# Mutations in a minibinder against the putative endoribonuclease MazF

The binder covers a surface of the bacterial putative endoribonuclease MazF that runs from a methionine- and leucine-rich helix and its tail, across strands, to loops bearing serine, threonine, aspartate and phenylalanine. The 84-residue minibinder meets it mainly through helices 2, 3 and 4. Nothing here is assayed: all structures and effects on binding are model predictions.

Target sequence: MNRGEIWTVAGGVYAAKPRPAVIIQDDLFDGTSSVTVAPMTSALLDAPLMRIRIAGGGDRLSGLDHDSDVMVDKLTTVRRSSVHSRLGRLTAEQVVEVERAMMAFLGLAR

Starting binder: MLLTKEQLRKIAEKMVESDEAKLKFIEALVGVHHEDQAEPARKFLQEEIKKGGVNVDISGFTQEDLIELLEDLLDAMQQVTREQ

Computed backbone of the complex, before any changes:
């Protein structure tokens, strides 16, 4: 489980049905019983500072069925036991976009 | 505030120079509300304090102290970023 991977997350307080989320946790925090993620939604919103659009469908690296937004304004921490199946991953360029968006959202971008 | 504004500023100035430090900071800020992430966050913060040239030991900080420190550092980092 590495930063930039897309996994289904469900159970506990997160969601009743499995929902995709991007692992944003650095490998430095590997081995914790909780995992920090950016949730994803197919309820698309044109808000580039808070949402990074990831293409779905076809034979894509993301493994998503539909276009989805990474919600960098809704970072959350879930139990590792709530993280179930790996769907795919972001490209290196998409990881950079998400990282920059997280920094920009918190006022830490140059 | 657990550290002085001058101490926070020194640490923040060093941290904003590194995107890697900022990303680890964001992870710590979000994750520290879970008890099992307090120790990784403390270790991370102790290293950044040292890199900033500040002589403060946080080994005895509680989870609540770490939350407050992360929030104070966020404010300082935001201020330093605006000034660049």
């Amino acid at each position: 489980m590495n930063r930039g991977e897309i996994w289904t997350v469900a159970g506990g307080v997160y969601a009743a049905k499995p929902r995709p989320a991007v692992i944003i946790q650095d490998d430095l925090f590997d081995g914790t019983s909780s995992v920090t993620v950016a949730p994803m939604t197919s309820a698309l919103l044109d808000a580039p500072l808070m949402r990074i659009r990831i293409a779905g469908g076809g034979d894509r690296l993301s493994g998503l069925d539909h276009d989805s937004d990474v919600m960098v304004d809704k970072l959350t921490t879930v139990r590792r036991s709530s993280v179930h199946s790996r769907l795919g991953r972001l490209t290196a360029e998409q990881v950079v976009e998400v990282e920059r968006a997280m920094m920009a959202f918190l006022g830490l971008a140059r | 505030m657990l550290l002085t504004k001058e101490q926070l500023r020194k640490i923040a100035e060093k941290m904003v120079e590194s995107d890697e430090a900022k990303l680890k900071f964001i992870e710590a800020l979000v994750g520290v509300h879970h008890e099992d992430q307090a120790e990784p966050a403390r270790k991370f913060l102790q290293e950044e304090i040292k890199k900033g040239g500040v002589n403060v030991d946080i080994s005895g900080f509680t989870q609540e102290d770490l939350i407050e420190l992360l929030e104070d550092l966020l404010d300082a980092m935001q201020q330093v970023t605006r000034e660049q």

Each variant derives from the parent, the best design so far, and is compared with it. Residues belong to the binder unless marked as the target's.

## p.Lys24Val

Judged against the parent, p.Lys24Val confers greatly diminished predicted binding. Lys24, in helix 2, lies against target Asp26 and Leu28. Valine removes reach and positive charge beside an acidic residue, but the variant cannot be placed reliably on the target, so the cause is uncertain.

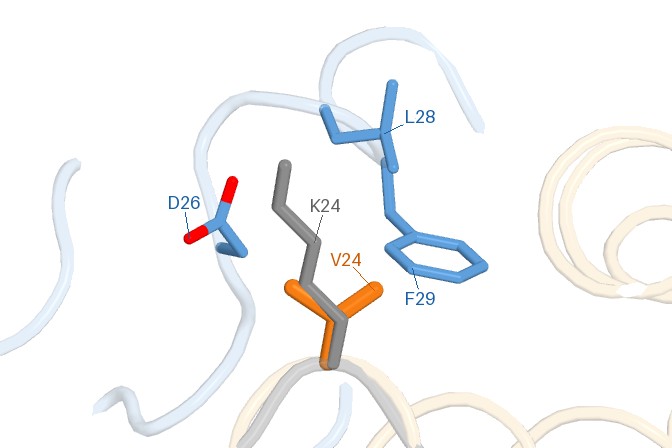
The p.Lys24Val variant is overlaid on the parent's pose near target Asp26, Leu28 and Phe29, with the old side chain gray, the new one orange and target residues blue. Only one of the repeated predictions is pictured each time, with dashes for its possible hydrogen bonds; a bond that most other predictions lack is treated as absent in the text.

## p.Glu47Arg

What p.Glu47Arg does is boost predicted binding. Neither side chain at this helix 3 position contacts the target steadily. Elsewhere, Gln37 gains a hydrogen bond to target Thr32, while Asp36 loses its packing against target Ser33. These indirect shifts do not clearly explain the gain. The variant becomes the parent.

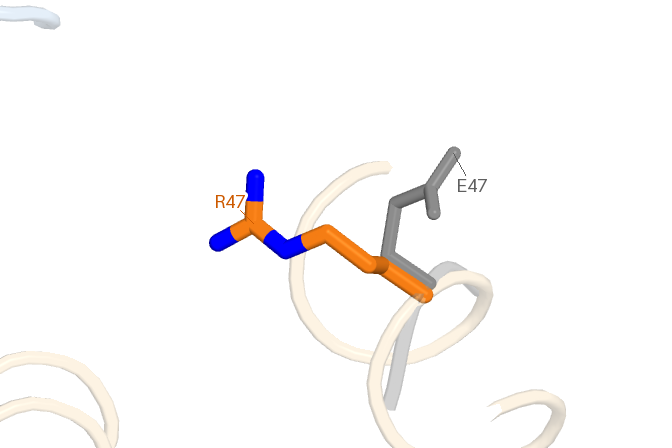
The p.Glu47Arg site is shown, with no target residue close enough to draw.

## p.Leu23Ala + p.Thr81Val

The pair p.Leu23Ala + p.Thr81Val is evaluated for its predicted effect on binding, and the call is strongly unfavorable. Leu23 in helix 2 contacts target Glu99 and Met103, whereas alanine reaches only the glutamate. In helix 4, Val81 keeps threonine's contact with target Leu108 but loses target Arg110. Reduced hydrophobic cover of the methionine is a plausible cause, although neither mutation is isolated.

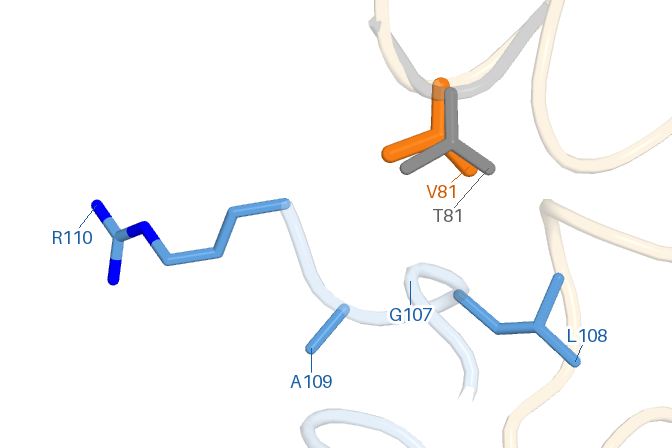
The p.Thr81Val site appears with target Gly107, Leu108, Ala109 and Arg110.

## p.Gln78Phe

Relative to the parent, p.Gln78Phe confers much weaker modelled binding. Gln78 in helix 4 hydrogen-bonds to the backbone of target Leu106, while phenylalanine rests against target Gly107. The ring cannot form that bond, and its packing appears to be a poor substitute.

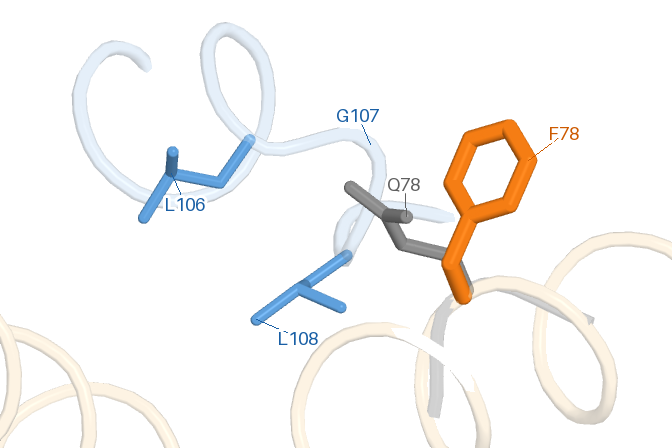
The p.Gln78Phe site appears with target Leu106, Gly107 and Leu108.

## p.Lys24Val + p.Gln37Leu

Together, p.Lys24Val + p.Gln37Leu boost predicted binding. In this parent, Lys24 forms a salt bridge with target Asp26 and touches target Leu28; valine simply lies against the aspartate. In helix 3, Leu37 replaces glutamine's hydrogen bonds to target Thr32 and Ser34 with packing against both. Val30 also loses contact with target Thr36.

Since p.Lys24Val alone fares badly in the starting design, leucine's fit against the loop may drive the gain, but Arg47 is now present too, so credit cannot be assigned. Both mutations are carried forward.

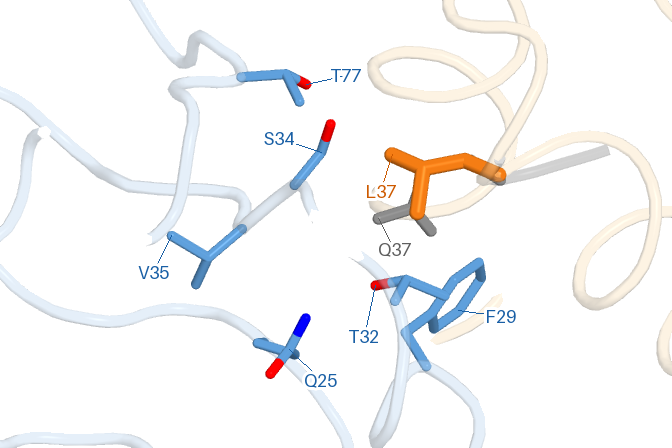
The p.Gln37Leu site is shown among target residues including Phe29, Thr32 and Ser34.

## p.Val30Ser

For p.Val30Ser, the call on computed binding is strongly unfavorable. Val30 in helix 2 nestles against target Leu75 and Thr76, and the serine variant yields no dependable arrangement of the complex. A small hydroxyl side chain probably cannot replace valine's nonpolar packing.

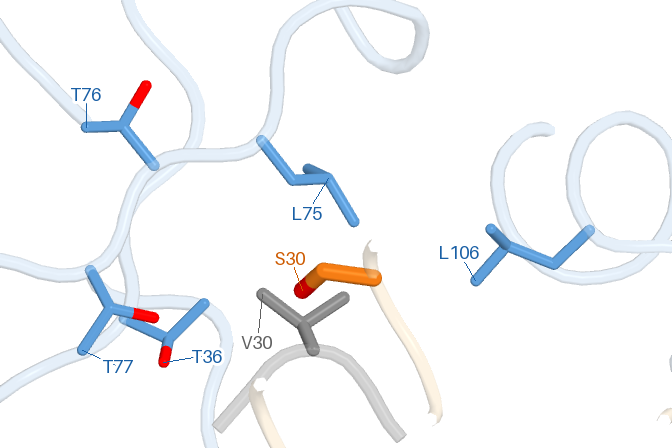
The p.Val30Ser site appears with target Thr36, Leu75, Thr76, Thr77 and Leu106.

## p.Asp36Leu

Compared with the parent, p.Asp36Leu confers sharply diminished predicted binding. Asp36 in helix 3 hydrogen-bonds to the backbones and side chains of target Ser33 and Ser34. The variant's position on the target is unresolved, plausibly because a hydrocarbon side chain cannot sustain this polar network.

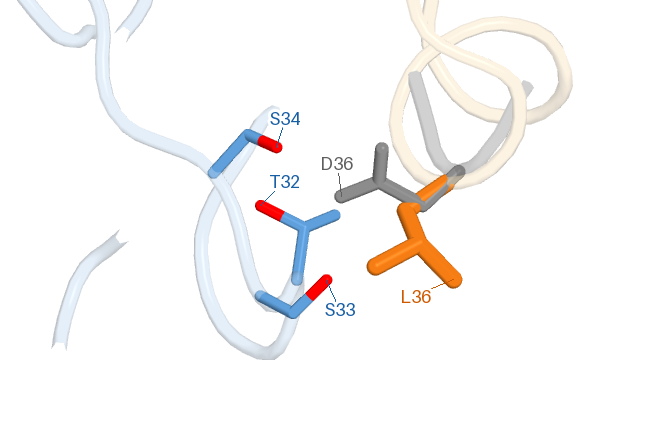
The p.Asp36Leu variant is overlaid on the parent's pose beside target Thr32, Ser33 and Ser34.

## p.Lys22Tyr

What p.Lys22Tyr does is greatly reduce predicted binding. Lys22 in helix 2 runs along target Met103 and Leu108 and hydrogen-bonds to the latter's backbone. The tyrosine variant has no trustworthy placement, suggesting that a flexible chain with an amine tip suits this spot better than a rigid ring.

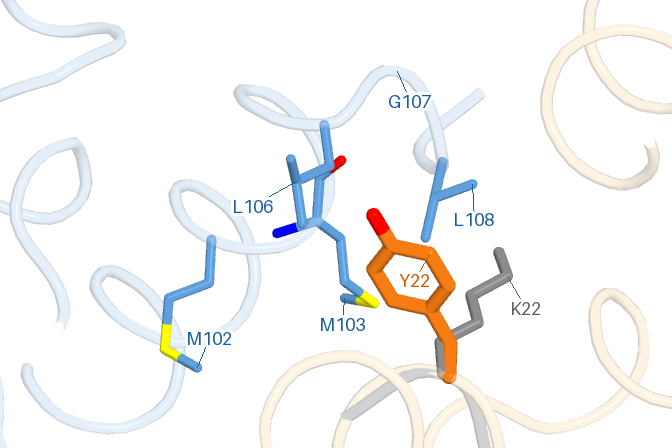
The p.Lys22Tyr variant is overlaid on the parent's pose near target residues including Met103 and Leu108.

## p.Glu27Gln

When p.Glu27Gln is evaluated for predicted binding, the call is neutral. Glu27 in helix 2 forms a salt bridge with target Arg3, bonds to the backbone of target Asp26, and contacts target Gln25, Phe29 and Thr36. Glutamine gives up the bridge and the threonine contact, but adds a backbone hydrogen bond to target Ile24 and packing against target Asp26. The charge thus seems dispensable. The parent is retained.

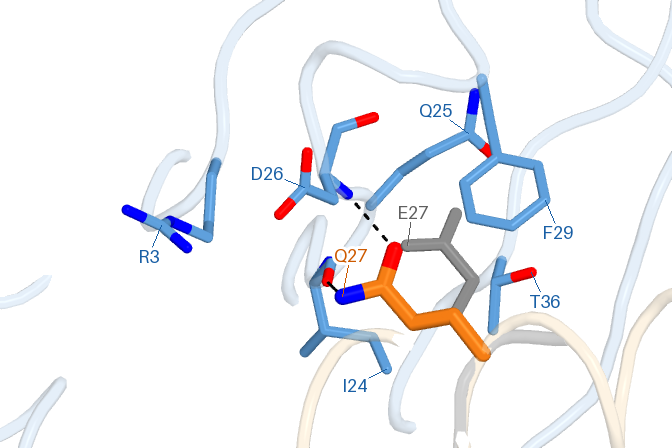
The p.Glu27Gln site appears with target Arg3, Ile24, Gln25, Asp26, Phe29 and Thr36.

## p.Gly31Asn + p.Asp36Arg

Judged against the parent, p.Gly31Asn + p.Asp36Arg confers far weaker computed binding. Gly31 in helix 2 only grazes target Thr77, and Asp36 bonds to target Ser33 and Ser34. The variant cannot be positioned with confidence. Losing the aspartate may suffice, as p.Asp36Leu suggests, though crowding by Asn31 could contribute.

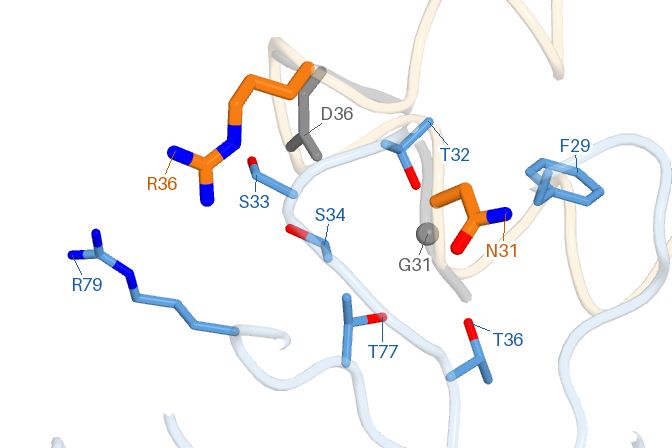
The p.Gly31Asn + p.Asp36Arg variant is overlaid on the parent's pose near target residues including Ser33, Ser34, Thr77 and Arg79.

## p.Asp75Glu

In essence, p.Asp75Glu leaves predicted binding as it was. Neither acid at this helix 4 position engages the target consistently, and a new contact between Ile26 and target Leu108 brings no evident benefit. The mutation is not kept.

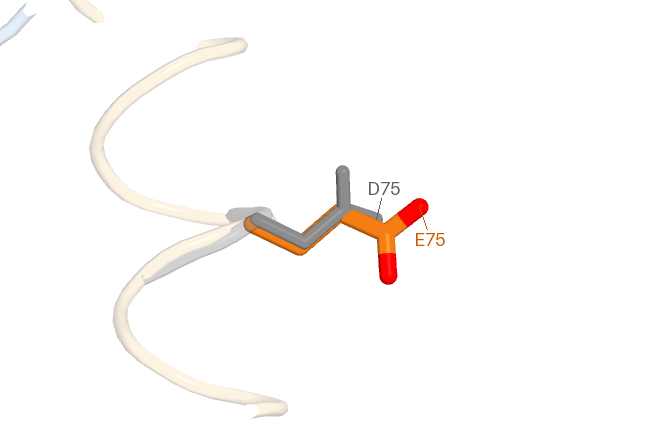
The p.Asp75Glu site is shown, with no target residue within drawing range.

## p.Arg47Lys

For p.Arg47Lys, the call on modelled binding is neutral. Arg47 just brushes target Leu28, while lysine makes no lasting contact; Ile26 again picks up target Leu108. The similar outcomes suggest that positive charge, or simply the absence of glutamate, matters more here than a specific contact. Arg47 stays.

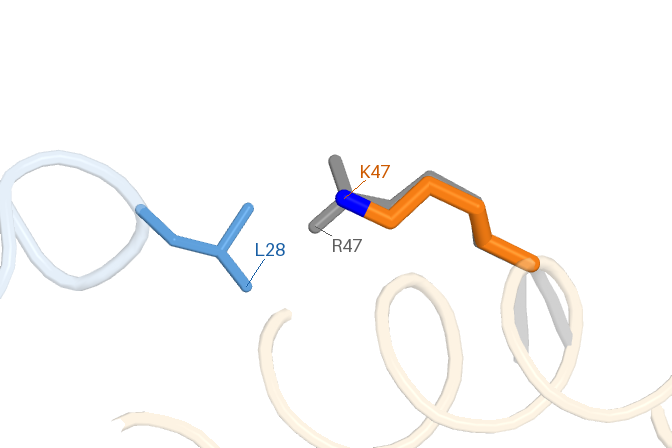
The p.Arg47Lys site appears with target Leu28.

## p.Ala28Tyr + p.Leu37His

Relative to the parent, p.Ala28Tyr + p.Leu37His confers greatly diminished predicted binding. In helix 2, Tyr28 turns alanine's marginal contact with target Phe29 into packing. His37 keeps leucine's contacts with target Thr32 and Ser34 and adds hydrogen bonds to the serine.

Elsewhere, Val24 shifts from target Asp26 to target Phe29, Ile26 gains target Leu108, Val30 replaces Glu27 against target Thr36, and Asp36 loses its bond to the backbone of target Ser34. The larger rings may disturb their neighbors despite the added contacts, but their effects cannot be separated.

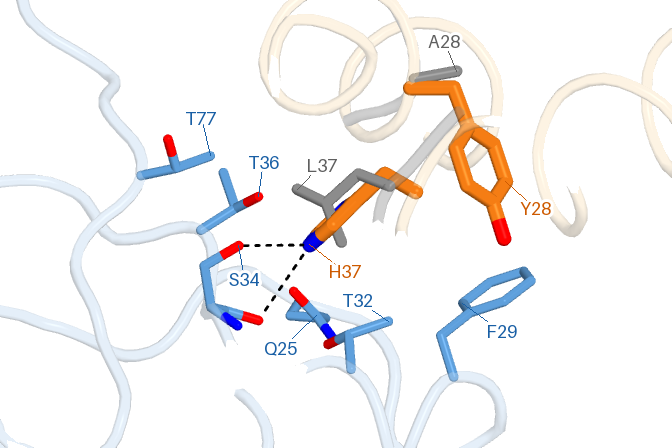
The p.Ala28Tyr + p.Leu37His sites are shown among target residues including Phe29, Thr32 and Ser34.

## p.Met77Phe

What p.Met77Phe does is sharply reduce predicted binding. Both side chains at this helix 4 position contact target Leu108. With phenylalanine, that leucine loses the binder's Leu74 and meets its Phe25 and Ile26, while Thr81 gains target Ala109. Flexible methionine may accommodate the target's tail better, though the contacts do not explain so large a loss.

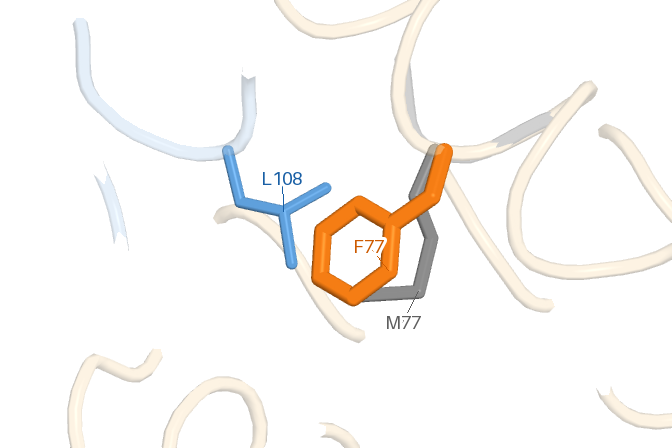
The p.Met77Phe site appears with target Leu108.

## p.Glu27Asn

When p.Glu27Asn is evaluated for predicted binding, the call is favorable. Asparagine loses the salt bridge to target Arg3 but keeps the contacts with target Gln25 and Phe29 and the backbone bond to target Asp26. It also hydrogen-bonds to target Thr36, which glutamate only lies against. Val24 and Leu37 gain target Phe29, and Val30 regains target Thr36.

Because glutamine brings no gain here, the shorter reach of this amide is a likelier explanation than charge removal alone. The variant becomes the parent.

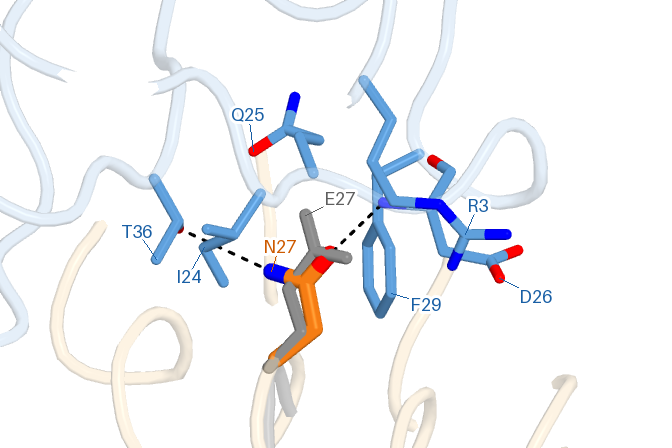
The p.Glu27Asn site appears with target Arg3, Ile24, Gln25, Asp26, Phe29 and Thr36.

## p.Asp75Glu in the Asn27 parent

Judged against the new parent, p.Asp75Glu confers no appreciable change in predicted binding. Position 75 still makes no stable contact with the target as either acid, and aspartate is retained.

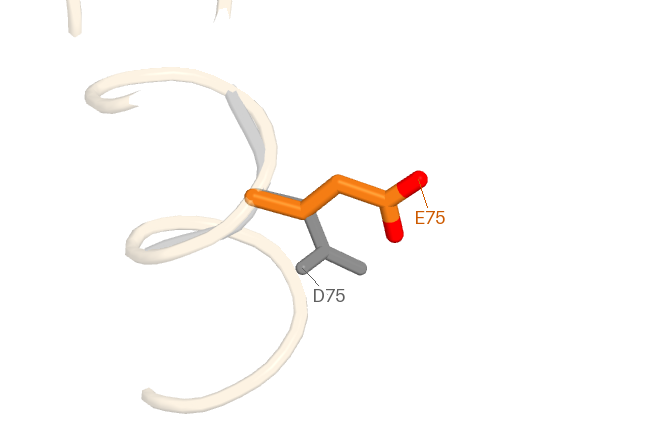
The p.Asp75Glu site is shown, with no target residue near enough to include.

## p.Asp19Gly + p.Leu23Tyr

Together, p.Asp19Gly + p.Leu23Tyr greatly reduce predicted binding. In helix 2 of the parent, Asp19 and Leu23 both rest against target Met103, and Leu23 also meets target Glu99. No reliable complex emerges for the variant. Glycine may loosen the helix and tyrosine may be too bulky, but neither is tested alone.

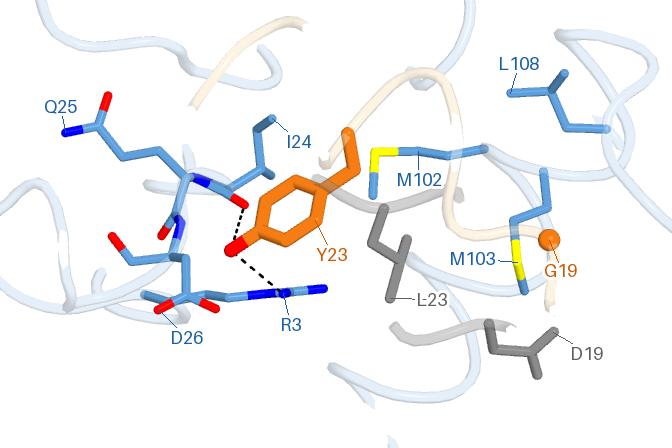
The p.Asp19Gly + p.Leu23Tyr variant is overlaid on the parent's pose near target residues including Met102, Met103 and Leu108.

## The best design

The best design carries p.Lys24Val + p.Glu27Asn + p.Gln37Leu + p.Glu47Arg. Its predicted binding is far better than that of the starting design, and its interface is modelled with confidence.

Final binder: MLLTKEQLRKIAEKMVESDEAKLVFINALVGVHHEDLAEPARKFLQREIKKGGVNVDISGFTQEDLIELLEDLLDAMQQVTREQ

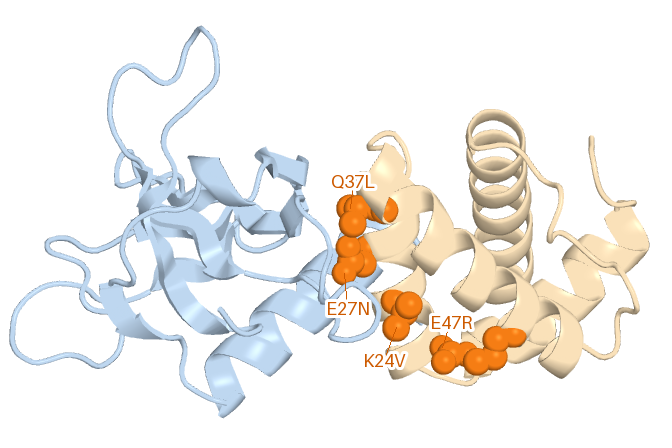
The whole final complex is shown with the target pale blue, the binder pale orange and the side chains that differ from the start as orange spheres.

## What MazF wants from a binder

Over the target's helix and tail, the predictions favor aliphatic or flexible side chains. Leu23 and Ile26 cover target Met103, while Leu74, Met77 and Thr81 gather around target Leu108. Lys22 and Gln78 add hydrogen bonds to the nearby target backbone.

Across the strands and loops, they favor a compact nonpolar residue at position 30, a short amide at 27, and aspartate at 36, which bonds to target Ser33 and Ser34 and, in the final complex, forms a salt bridge with target Arg79. Val24 and Leu37, both beside target Phe29, are supported only as a pair. Position 47 does best with a basic residue, and position 75 accepts either acid.

The predictions disfavor the aromatic replacements tried at 22, 77 and 78, serine at 30, and loss of Asp36. Alanine or tyrosine at 23, and Tyr28 with His37, also look worth avoiding, although that evidence comes only from combined mutations.